# Fitting a minibinder to an arginine-rich surface

How do you grip a surface crowded with charge? This site on a nuclear transport factor 2 family protein from Chloroflexota mixes arginines and glutamates with a few nonpolar patches. Charged groups are comfortable in water, so a binder that covers them has to offer something in exchange.

The target sequence: MTPDEATAVATIQRWLEGFNARDAAVQVDTFNFPHVRLAGGKFRTIEDGDAMRTQNATGTERLRAEGWGYTTLESITPVQSGPGKVHVAVHYARRRSDGTVYTEFDSLWIVTEQDGHWGVQFRSSYLENQ

The starting binder, 87 residues long: SEEELEELEEKYFPLYGELFEARKEAGIKIENYEDDYDEDDPLDKIFAELAEYREGGGSVSIEELIEIVEEAIEEVEELIEEAKAQQ

Computed backbone of the complex, before any changes:
């Protein structure tokens, strides 16, 4: 694993810690902006950290309504890389508080370096029943 | 009232989760918004409206918000039955 690949993996792992803690500051710090997500045929852009903080607050309520307890990273594999940009294949499982998996999805995350800062800049996610 | 809104929230959240499960069982595509919501989906928008109201910056009165949540509950109940009918 190259140093850039190791840094990208660590960035995603730190993001997951922030996601599970519902810690917007950690999530913002592990992202680069503008951030783009492709899922279900829709592109959505998070322009900056303030936009992400707002969406994180709303997302917490939606996750609770979904019955979410926590998310686990089932696999993480750099699949293509160059200087300052790593494409990482990830598989996540969303779990109830008791550990029961209730949904899983594959995603391709692109982690980039911008002016010395590594952050997740792109997510291409597959949806349940897609 | 604040109590009335809180009671409606307690009803809406489990129904939203029940709809999620019903669509999954029926094989209907489920939007999986990892850390955001779809502002064009009335069912997701409820979470943003509730958050804004609690922060004191909401654009609608508590009476309007109550009506919005009541209508969403009725819609979710219908959608749950529709999803079950597709199984």
């Amino acid at each position: 694993m190259t140093p850039d690949e190791a840094t990208a993996v660590a960035t995603i792992q730190r993001w997951l810690e922030g996601f599970n803690a519902r810690d917007a500051a950690v999530q913002v710090d592990t992202f680069n902006f503008p951030h783009v997500r492709l899922a279900g045929g829709k592109f959505r852009t998070i322009e900056d950290g303030d936009a992400m903080r707002t969406q994180n607050a709303t997302g917490t309520e939606r996750l609770r309504a979904e019955g979410w307890g926590y998310t686990t990273l089932e696999s993480i594999t750099p699949v293509q890389s160059g200087p300052g940009k790593v494409h990482v294949a990830v598989h996540y499982a969303r779990r109830r508080s008791d550990g029961t998996v209730y949904t899983e999805f594959d995603s391709l995350w692109i982690v980039t370096e911008q002016d010395g800062h590594w952050g997740v800049q792109f997510r291409s996610s597959y949806l349940e029943n897609q | 009232s604040e109590e009335e809104l809180e009671e409606l929230e307690e009803k809406y959240f489990p129904l939203y989760g029940e709809l999620f499960e019903a669509r999954k069982e029926a094989g209907i595509k489920i939007e999986n918004y990892e850390d955001d919501y779809d502002e064009d989906d009335p069912l997701d928008k409820i979470f943003a409206e509730l958050a804004e109201y609690r922060e004191g910056g909401g654009s609608v009165s508590i009476e309007e918000l109550i009506e919005i949540v009541e209508e969403a509950i009725e819609e979710v109940e219908e959608l749950i039955e529709e999803a079950k009918a597709q199984q």

The binder's first two helices lie against a target helix, while the acidic loop between them reaches toward the target's strands. Each round alters the current lead, the best design so far. All structures here are computational estimates, as is every gain, loss or tie in binding.

## The loop and its flanking helices

How does Ile28Gly change predicted affinity for the target? It probably leaves it unchanged. This binder loop position hydrogen-bonds to target Asn129 through its backbone, which glycine can do too. The starting design stays.

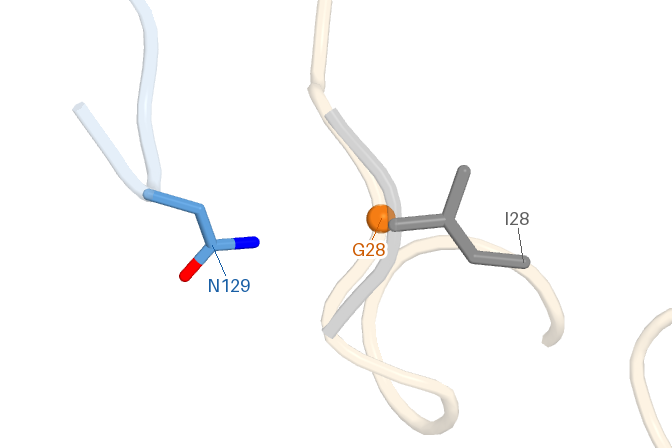
Ile28Gly beside target Asn129, with the old side chain in gray, the new residue in orange and the target in blue. Here and below, any dashes link polar atoms that lie close in one sampled model; the text follows the consensus of the predictions, so the two can differ.

Would Gly17Ala with Glu39Ser tighten or loosen the modelled grip? Likely neither, so both are dropped. Alanine keeps the backbone hydrogen bond to target Ala65 and adds contact with target Glu66, though nearby packing is lost. Binder position 39 only grazes target Arg44 either way.

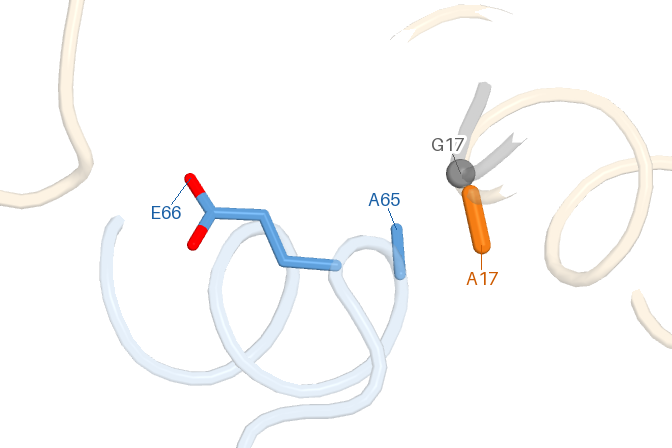
Gly17Ala with target Ala65 and Glu66.

What is the predicted binding consequence of Glu31Tyr? Improvement. The glutamate brushed target Leu127 and the tyrosine only skims target Arg62 and Glu66, so direct contacts explain little. Elsewhere, target Arg62 trades other contacts for a hydrogen bond with binder Tyr16 and a salt bridge with binder Asp44. This becomes the current lead.

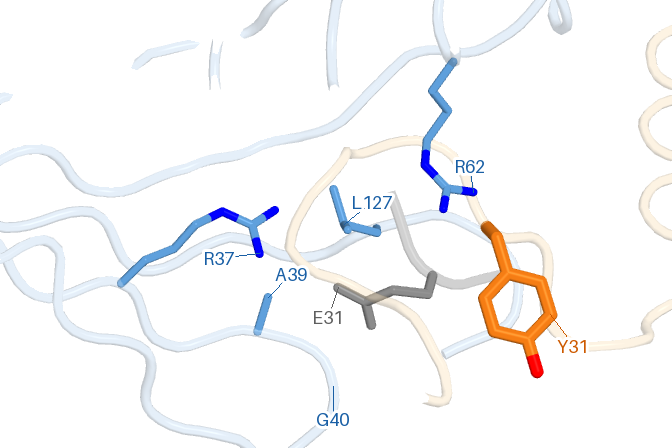
Glu31Tyr among target residues including Arg37, Arg62 and Leu127.

Is computed binding worse or better with Asp44Glu? Neither. Both acids form a salt bridge from the binder's second helix to target Arg62, whose flexible side chain presumably accommodates the extra length. Aspartate stays.

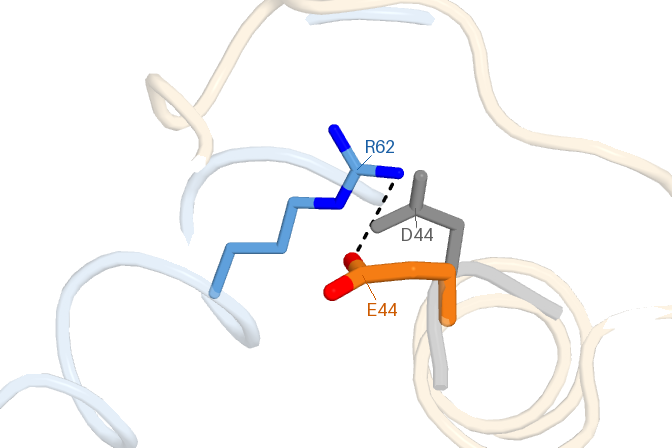
Asp44Glu beside target Arg62.

What does Ile30Arg do to predicted affinity? It probably lowers it. Isoleucine rested against target Glu128. Arginine forms a salt bridge with that residue but also brings positive charge near target Arg62, and the repulsion may outweigh the attraction. Isoleucine stays.

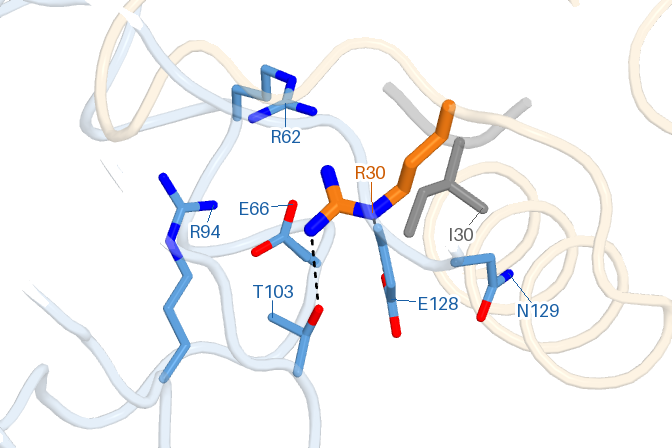
Ile30Arg with target residues including Arg62 and Glu128.

Would Glu21Phe with Lys29Asp tighten or loosen the expected hold? Loosen it greatly. In the current lead, binder Glu21 pairs with target Arg96, while binder Lys29 lies against target Gln130, near the like charge of target Lys42. Losing the salt bridge may hurt, but the variant cannot be placed reliably and neither change is isolated. Both are discarded.

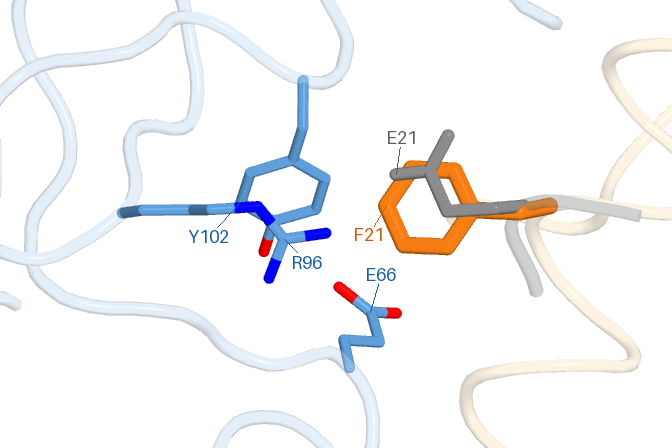
Glu21Phe with target Glu66, Arg96 and Tyr102.

## The aromatic side chains

What verdict describes the computed effect of Phe13Glu on binding? None. Phenylalanine lay against target Arg64 and Ala65. Glutamate keeps only the arginine contact, where its opposite charge might compensate for the missing ring. The current lead stands.

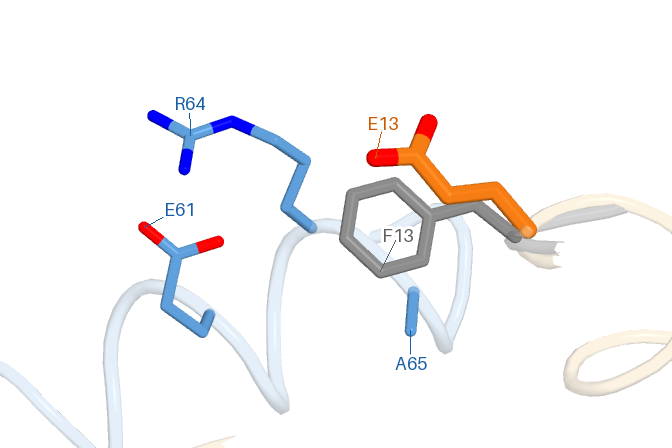
Phe13Glu with target Glu61, Arg64 and Ala65.

Is predicted binding worse or better with Phe47Tyr and Ala51Tyr? Far worse. Binder Phe47 nestled against target Glu61, Arg62 and Ala65, and binder Ala51 against target Ala57. Added bulk could crowd this meeting of helices, but there is no trustworthy bound structure to confirm it. Neither change is kept.

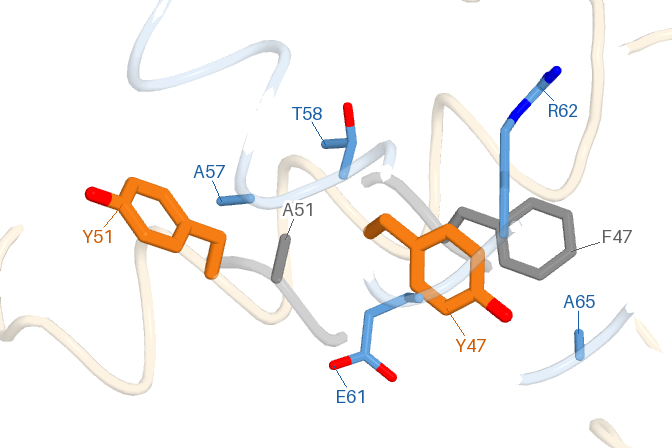
Phe47Tyr and Ala51Tyr with target Ala57, Thr58, Glu61, Arg62 and Ala65.

How do Arg23Gln and Tyr33Arg change modelled affinity? They probably lower it. Binder position 23 loses only a glancing touch on target Asn129. Binder Tyr33 leaned on target Arg37 and Arg123, hydrogen-bonding to the latter, whereas its replacement makes a backbone hydrogen bond to target Arg94. Arginine plausibly suits this positive neighbourhood poorly, though the changes are not separated. Both are dropped.

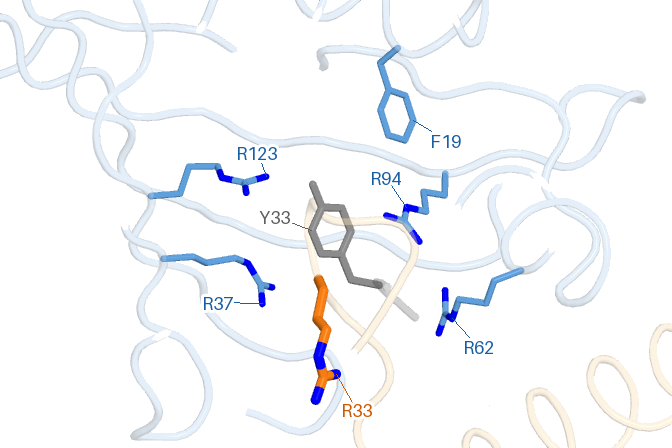
Tyr33Arg amid target Phe19, Arg37, Arg62, Arg94 and Arg123.

Would Phe20Gly tighten or loosen the predicted grip? Loosen it. The ring reached from the binder's first helix to target Glu66, Tyr102 and Thr103. Glycine makes no lasting contact, and binder Glu21 loses its salt bridge to target Arg96. Lost packing and a floppier helix could both contribute, and phenylalanine stays.

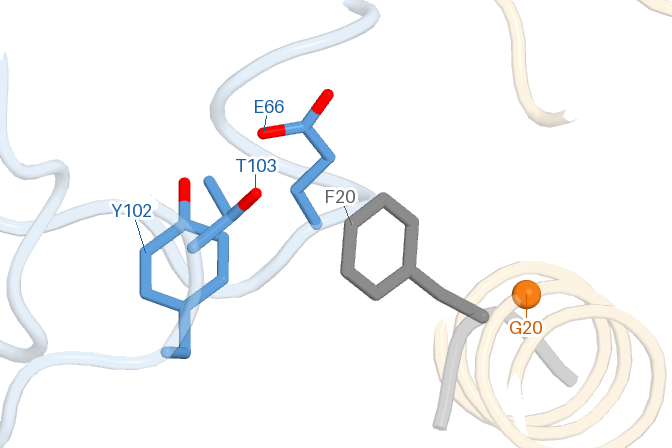
Phe20Gly with target Glu66, Tyr102 and Thr103.

What is expected of binding with Phe20Asn and Ile28Val? Decline, and a steep one. No dependable bound arrangement emerges. Small, polar asparagine seems a poor substitute for the ring, while binder position 28 has already kept its backbone bond to target Asn129 as glycine. That points toward Phe20Asn without proving it. Neither is kept.

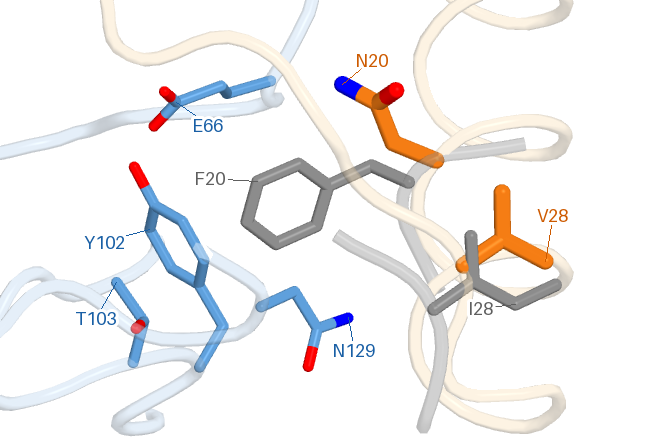
Phe20Asn and Ile28Val with target Glu66, Tyr102, Thr103 and Asn129.

## Around target Thr58 and Arg62

Is computed binding worse or better with Ala48Ile? Far better. Both side chains only graze target Thr58, so direct contact does not explain the gain. Isoleucine may adjust how the binder's second helix and loop sit. Although some contacts go, new salt bridges join binder Glu9 to target Arg64 and binder Asp36 to target Arg44, and the backbone of binder Asn32 bonds to target Arg62. This becomes the current lead.

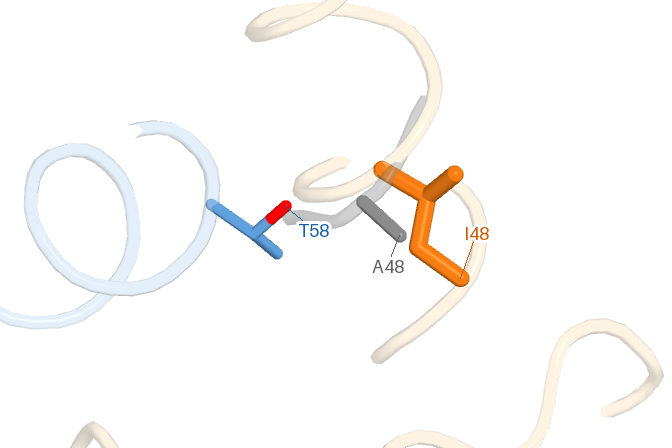
Ala48Ile beside target Thr58.

How does Tyr37Phe change predicted affinity? It probably lowers it sharply. Tyrosine lightly touched target Thr58 and Arg62, while phenylalanine presses against both and against target Gly59. Meanwhile, binder Tyr33 loses its packing with target Phe19 and Gly59. Without its hydroxyl, the ring may settle closer at its neighbour's expense. Tyrosine stays.

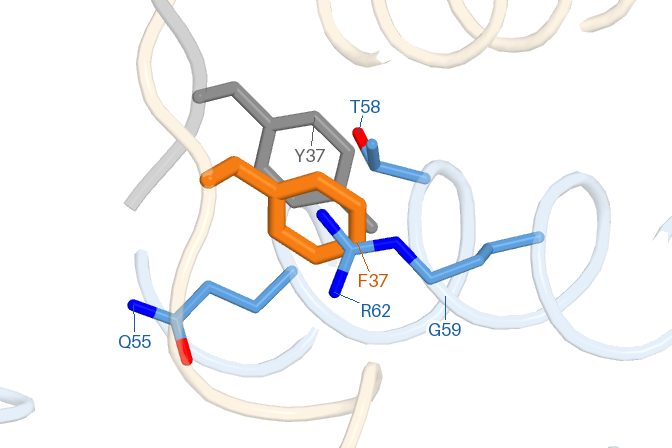
Tyr37Phe with target Gln55, Thr58, Gly59 and Arg62.

Would Tyr31Pro tighten or loosen the modelled hold? Likely neither. Both residues merely skim target Arg62 and Glu66, although binder Lys24 loses its links to target Glu128 and Asn129. The tie suggests that the earlier gain here owed more to removing glutamate than to adding an aromatic ring. Tyrosine remains.

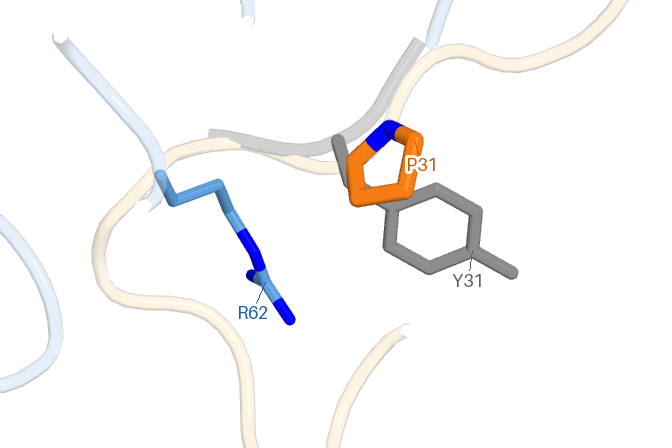
Tyr31Pro beside target Arg62.

## The acids facing the target's arginines

What verdict sums up predicted binding with Glu21Asp and Asp35His? Improvement. The shorter acid at binder position 21 still pairs with target Arg96. Histidine gives up a salt bridge to target Arg37 and just brushes target Arg44, while binder Tyr16 and the backbone of binder Tyr31 gain hydrogen bonds to target Arg62. Thinning the loop's run of acids might help it settle, but neither change can take sole credit. Both join the current lead.

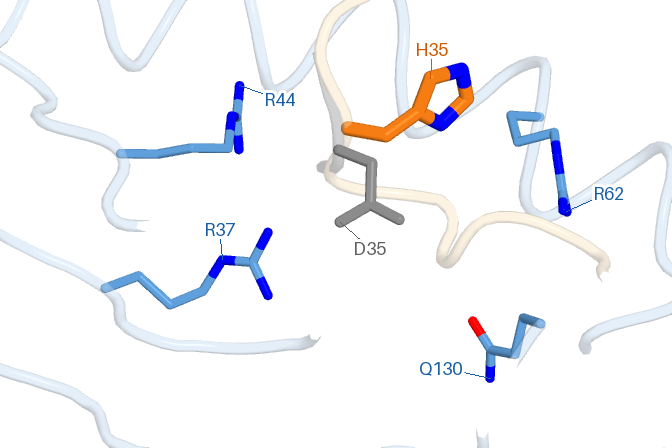
Asp35His with target Arg37, Arg44, Arg62 and Gln130.

Is expected binding worse or better with Glu34Lys and Ile48Val? Much worse. Binder Glu34 formed salt bridges with target Arg37 and Arg123, which would presumably repel lysine. Valine also trims the isoleucine near target Thr58. With no credible placement for the variant, either or both could be responsible, and neither is kept.

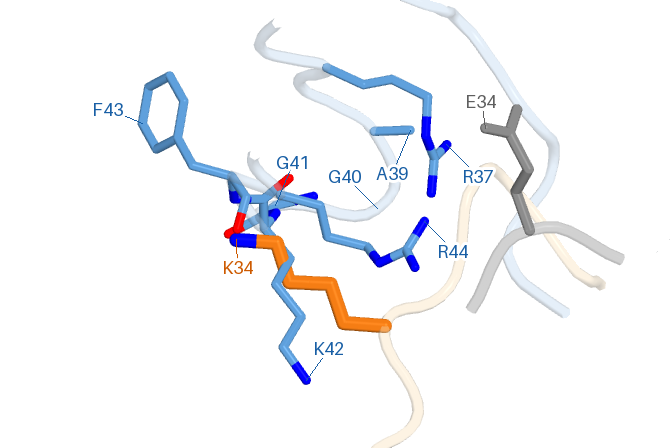
Glu34Lys laid onto the earlier design's pose, with target residues including Arg37, Lys42 and Arg44.

## The whole interface

The best design carries Glu21Asp, Glu31Tyr, Asp35His and Ala48Ile. It is predicted to bind far better than the start, with a confidently modelled interface.

Its sequence: SEEELEELEEKYFPLYGELFDARKEAGIKIYNYEHDYDEDDPLDKIFIELAEYREGGGSVSIEELIEIVEEAIEEVEELIEEAKAQQ

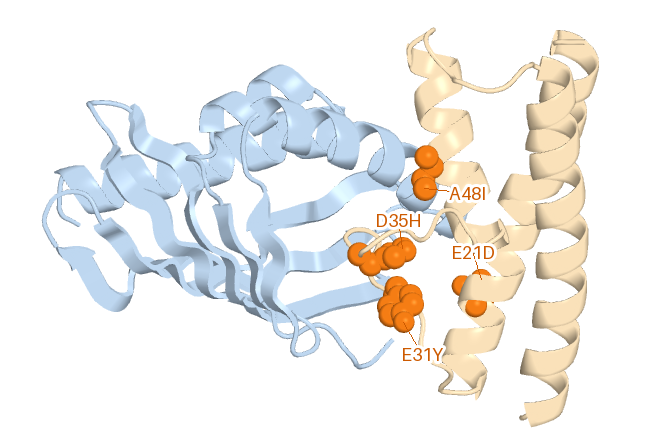
The final complex, with the target pale blue, the binder pale orange and side chains that differ from the start as orange spheres.

On the binder's helices, the predictions favor phenylalanine at position 20, against target Glu66 and Tyr102, and isoleucine over alanine at 48. They also favor keeping binder Phe47 and small Ala51 together against the target helix. Binder positions 13, 28 and 44 tolerate the single changes tried.

For the target's positive charges, the predictions favor well-placed acids: binder position 21 facing target Arg96, binder Glu34 facing target Arg37 and Arg123, and binder Asp36 facing target Lys42 and Arg44. The binder's loop fares best with tyrosines at 33 and 37 and an uncharged residue at 31.

The predictions argue against adding arginine or lysine at binder positions 30, 33 or 34, stripping the ring from 20, enlarging 47 and 51 together, or removing the hydroxyl at 37, even though that ring then packs more closely.